Design review of a minibinder against a Rhizophagus ubiquitin-like domain-containing protein

Target sequence, which may be a single domain of the protein: MANISLNCLIVLVGDFNDVQCNAVHQTITISTGQHVSDLENAIRARLELEDVPLSLYQIHPGSVQENKIDSGDPISKYYKGQPDAEFFHVTVYSH

Starting minibinder, 94 residues: SSYLKVAIALGRIVMIFKKYAKNVEKILEKFSDIVEKSDLSKEELELLVEKFADFLPEWAEENGHDFEDVKAKFKTLLGKYKEKGYKFPPFFLQ

The site on the target combines strand residues, including L9, H25 and Y93, with several loops. Much of it is nonpolar, with V11, V13, C21, V24, I59, V64, F87 and F88 alongside polar residues such as Q20, N22, E66 and E86. The starting binder engages it mainly through helix 1, where L4 rests against target V64 and E66, V14 against N22 and V24, and M15 against H25 and F88. Binder K18 hydrogen bonds to the target backbone at N22 and H25, and F55, on binder helix 3, lies against target C21 and N22.

All structures and binding effects described here are computed predictions, and none has been measured. Each round makes a mutation in the parent sequence, meaning the best binder so far, and is judged against it.

Round 1. I8A, in helix 1, is predicted to diminish binding sharply. The isoleucine makes only light contact with target L9, S63, V64 and F88, yet with alanine in its place the binder can no longer be positioned on the target with confidence. A methyl group is probably too small to cover this largely hydrophobic patch, which suggests that even a loosely fitting side chain can matter a great deal.

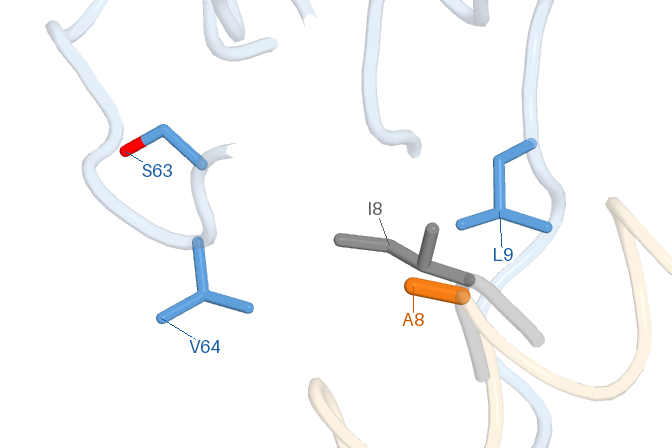
Binder mutation I8A, with the old side chain in gray, the new one in orange and target L9, S63 and V64 in blue. The close-ups each come from a single predicted structure, whose polar contacts are dashed; the text counts only contacts that most of the models share.

Round 2. The helix 1 mutation L10E is predicted to diminish binding greatly. Leucine grazes target L12 and C21, while the glutamate variant yields no reliable model of the complex. A likely reason is the cost of drawing a carboxylate out of water and setting it against a nonpolar surface.

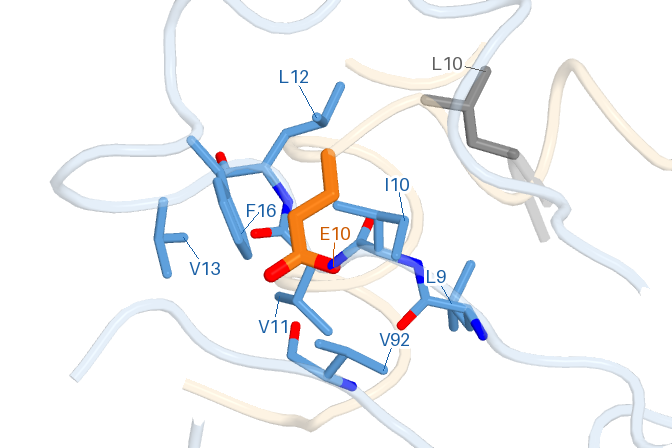
L10E, overlaid on the pose of the parent sequence, with target residues including L9, V11, L12 and V13.

Round 3. G11R, also in helix 1, is predicted to diminish binding by a wide margin. Binder G11 lies just within reach of target L9, V24, H25 and F88, and with arginine there the bound arrangement becomes uncertain. Having no side chain, glycine may let the helix approach the target closely, leaving no room for a long, charged residue.

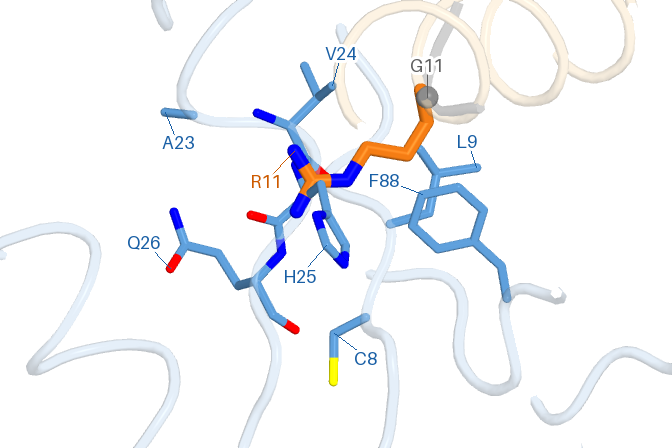
G11R, superimposed on the pose of the parent sequence, with target residues including L9, V24, H25 and F88.

Round 4. One turn further along helix 1, V14F is predicted to diminish binding. Valine sits against target N22 and V24, whereas phenylalanine keeps V24 and exchanges N22 for C21. Binder K18 also loses its hydrogen bond to the backbone of target H25, so the bulky ring may be nudging this part of the helix out of position.

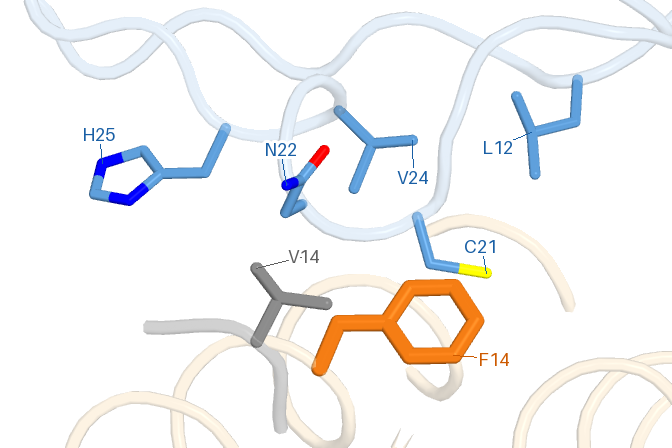
V14F beside target L12, C21, N22, V24 and H25.

Round 5. L4A, near the start of helix 1, is predicted to diminish binding. Leucine is seated against target V64 and E66, but alanine only brushes E66 and Y93. Elsewhere, binder I8 settles against target L9, and K18 loses its bond to the target H25 backbone. The added packing apparently cannot make up for that bond and the hydrophobic contact with V64.

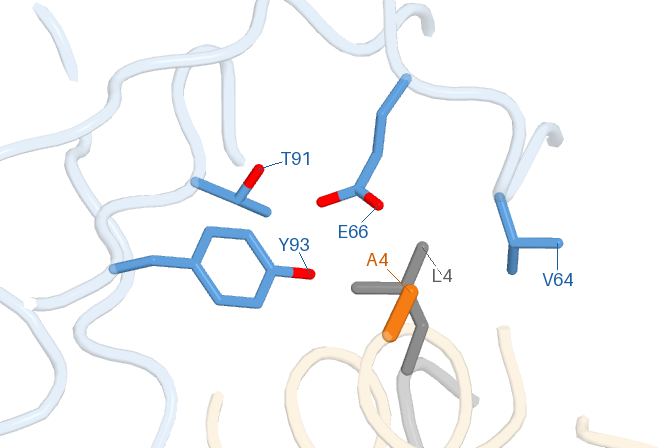
L4A with target V64, E66, T91 and Y93.

Round 6. In helix 3, E58V is predicted to leave binding about the same. Glutamate has only a glancing contact with target Q20, and valine has no persistent contact with the target. The negative charge seems to contribute little in this parent sequence, which is kept.

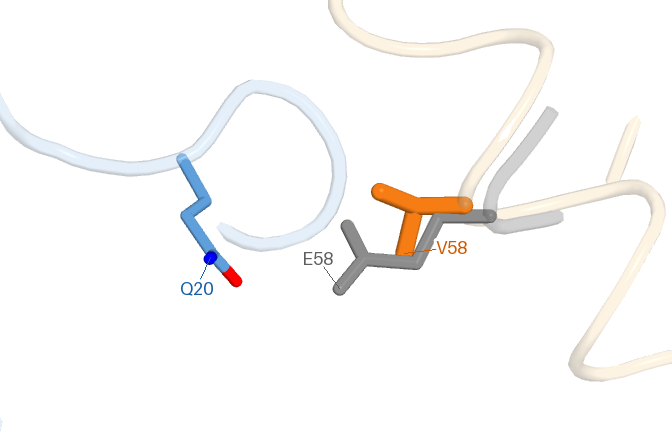
E58V and target Q20.

Round 7. E58L, at the same position, makes no appreciable difference to predicted binding. Leucine skims target Q20 much as glutamate does. Taken with valine, this suggests a peripheral position where a hydrophobic side chain finds little to bury, and E58 stays.

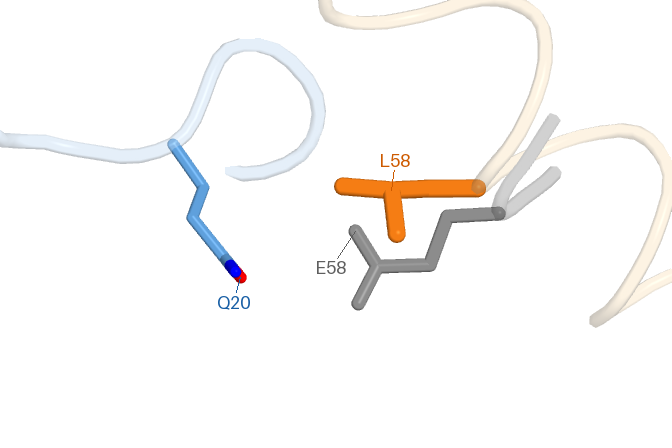
E58L and target Q20.

Round 8. Back in helix 1, I8L is predicted to boost binding. Where isoleucine only grazes target L9, S63, V64 and F88, leucine packs properly against L9. The two residues are the same size, so the gain probably comes from shape: leucine branches one carbon further from the backbone, and it is also generally more comfortable in a helix. I8L joins the parent sequence.

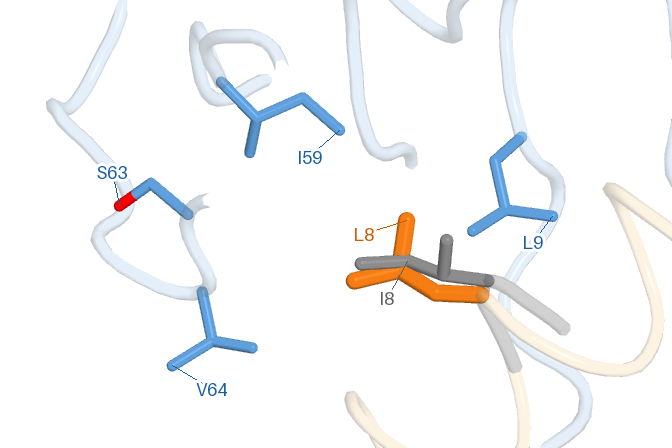
I8L among target L9, I59, S63 and V64.

Round 9. M15V, in helix 1, is predicted to diminish binding. The long, flexible methionine spans target H25, E86 and F88, while valine reaches only H25. Binder K18 trades its hydrogen bonds to the backbone and side chain of target H25 for a bond to the N22 backbone, and binder L10 and V14 pick up contact with target C21. These shifts do not appear to compensate for the lost reach toward F88 and the lost bonds to H25.

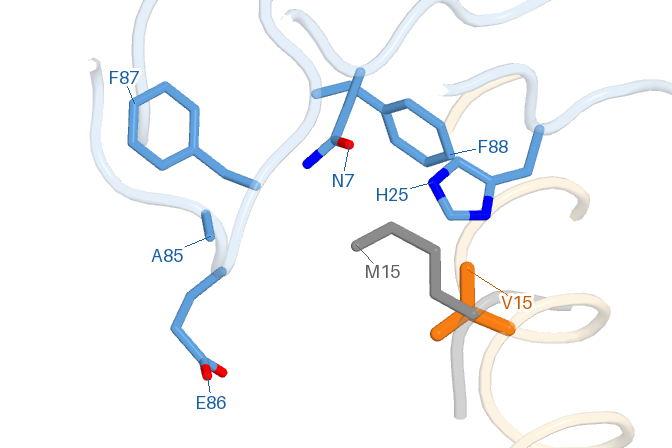
M15V with target residues including N7, H25, E86 and F88.

Round 10. With A7E in helix 1, predicted binding is essentially unchanged. Alanine rests on target V11; glutamate lies against target L12 instead, and binder Y3 takes up the V11 contact. The exchange seems to be an even one, so this position tolerates a charge without profiting from it. The parent sequence keeps A7.

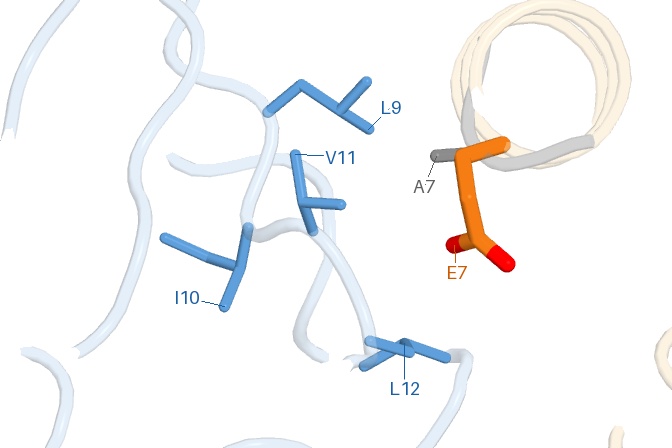
A7E alongside target L9, I10, V11 and L12.

Round 11. L8F, in helix 1, is predicted to diminish binding severely. Phenylalanine retains leucine's contact with target L9 and adds I59, so the contacts alone do not explain the drop. The rigid ring may fit only with strain. Alanine also fares badly here and isoleucine trails leucine, which points to a space suited to a medium-sized aliphatic side chain of a particular shape.

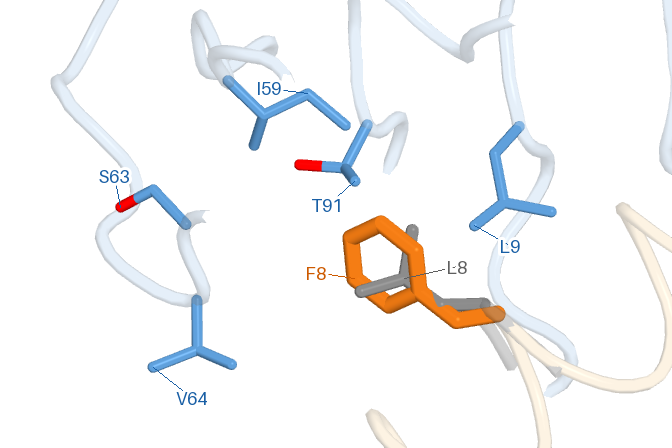
L8F among target L9, I59, S63, V64 and T91.

Round 12. The helix 1 mutation V14I is predicted to leave binding much as it is. In the current parent sequence valine contacts target V24, and isoleucine extends to C21 and N22 as well. There seems to be room for an extra methylene group, though not for the ring of round 4, but the wider contact brings no clear benefit and V14 stays.

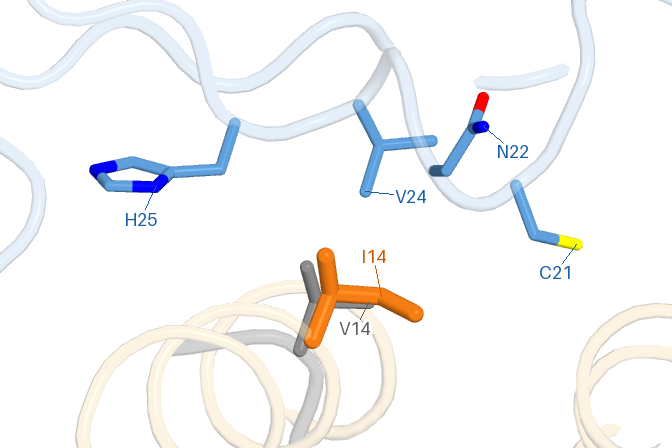
V14I beside target C21, N22, V24 and H25.

Round 13. G11V, in helix 1, is predicted to diminish binding drastically. Glycine lightly touches target L9, V24 and F88, and the valine variant has no dependable bound pose. Since a modest hydrophobic residue fails just as arginine does, lack of space is a likelier explanation than charge.

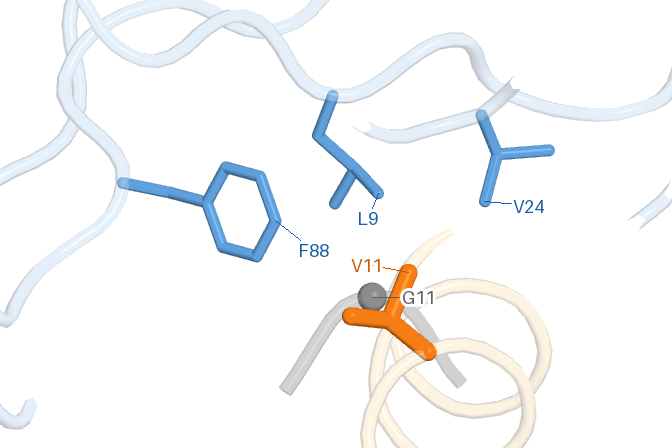
G11V with target L9, V24 and F88.

Round 14. At the neighboring position in helix 1, L10F is predicted to boost binding. Leucine now rests against target V24, and phenylalanine covers both V24 and C21. Contact with target V11 meanwhile passes from binder A7 to Y3. The broad ring probably buries more of this nonpolar loop surface, a reading that also fits the poor result with glutamate. L10F is carried forward with I8L.

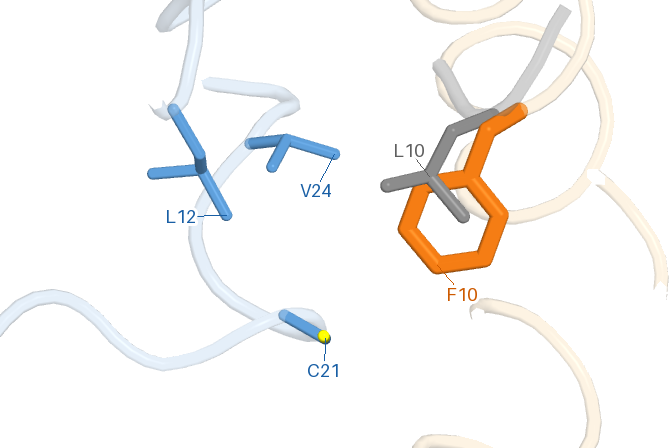
L10F beside target L12, C21 and V24.

Round 15. F10Y, which adds a hydroxyl to that ring, is predicted to diminish binding. Tyrosine preserves the packing against target C21 and V24 and forms a hydrogen bond to the C21 backbone, while binder L8 gains contact with target I59. These apparent gains do not account for the outcome. One possibility is that removing water from the hydroxyl costs more than the new bond returns.

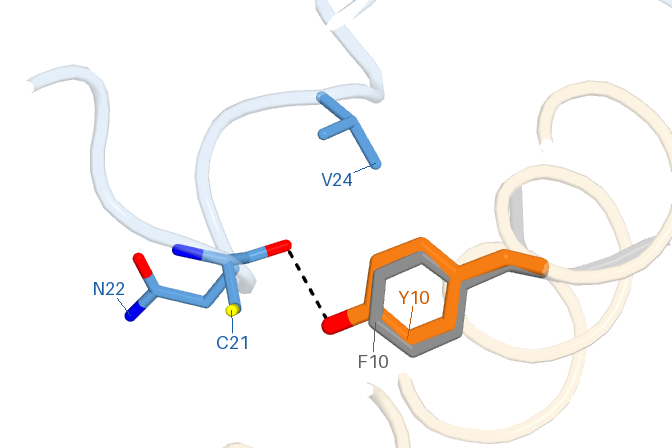
F10Y beside target C21, N22 and V24.

Round 16. E62D, in helix 3, is predicted to have little effect on binding. Both acidic side chains only just reach target N22. Binder F55 gains packing against target C21 while binder R12 loses its packing against target F88, changes that may be minor or may cancel. The parent sequence retains E62.

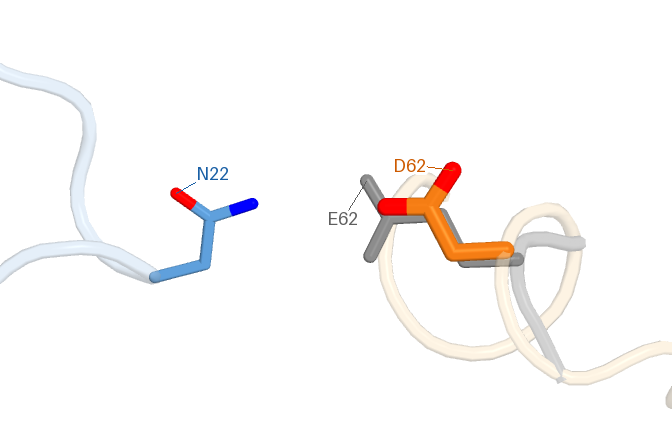
E62D and target N22.

Round 17. R12Y, in helix 1, is predicted to boost binding. Arginine hydrogen bonds to the backbone of target E86 and leans on F88. Tyrosine lies against both F87 and F88 and hydrogen bonds to the F88 backbone, and binder L8 gains contact with target I59 and V64. An aromatic ring probably matches these phenylalanines better while still offering a polar group to the backbone, and it may help seat the helix more snugly. R12Y is kept.

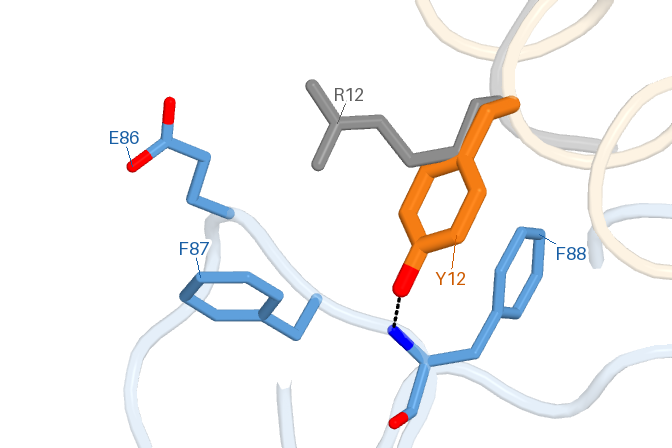
R12Y with target E86, F87 and F88.

The best design overall carries I8L/L10F/R12Y. Together these mutations are predicted to boost binding greatly over the starting design, and the interface is modelled with confidence.

Final minibinder sequence: SSYLKVALAFGYIVMIFKKYAKNVEKILEKFSDIVEKSDLSKEELELLVEKFADFLPEWAEENGHDFEDVKAKFKTLLGKYKEKGYKFPPFFLQ

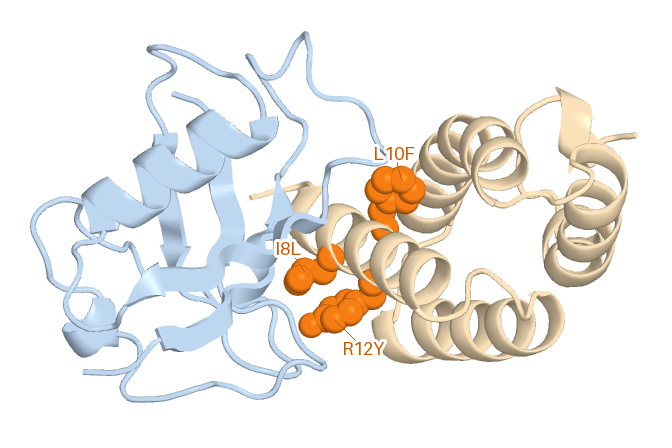
The whole final complex, with the target in pale blue, the binder in pale orange and the I8L/L10F/R12Y side chains as orange spheres.

The predictions favor a binder that lays helix 1 closely across the target's hydrophobic surface around L9, V24 and F88. At its center they favor glycine at binder position 11 and leucine at position 8, which in the final model contacts target L9, I59, V64 and F88. Aromatic residues do best on either side of the glycine: phenylalanine at position 10 against target C21 and V24, and tyrosine at position 12 against target F87 and F88, with a hydrogen bond to the backbone.

Toward the ends of the helix, the predictions favor leucine at position 4 to reach target V64, valine or isoleucine at position 14 against target V24, and methionine at position 15 to span target N7, H25 and F88. The hydrogen bonds from binder K18 to target H25 look worth preserving, since several poorer variants lose bonding there, although K18 itself is never mutated. Binder Y3 and A7 add contact with target V13 and V11, respectively. On helix 3, F55 covers target C21 and N22, and E58 hydrogen bonds to N22 in the final model, though the earlier mutations at positions 58 and 62 make little predicted difference.

The predictions argue against adding bulk at binder position 11, shortening the side chains at 4, 8 or 15, placing phenylalanine at 8 or 14, and bringing a carboxylate or hydroxyl to position 10. An extra contact or hydrogen bond does not by itself improve predicted binding on this surface, where the size, shape and polarity of each side chain appear to matter more.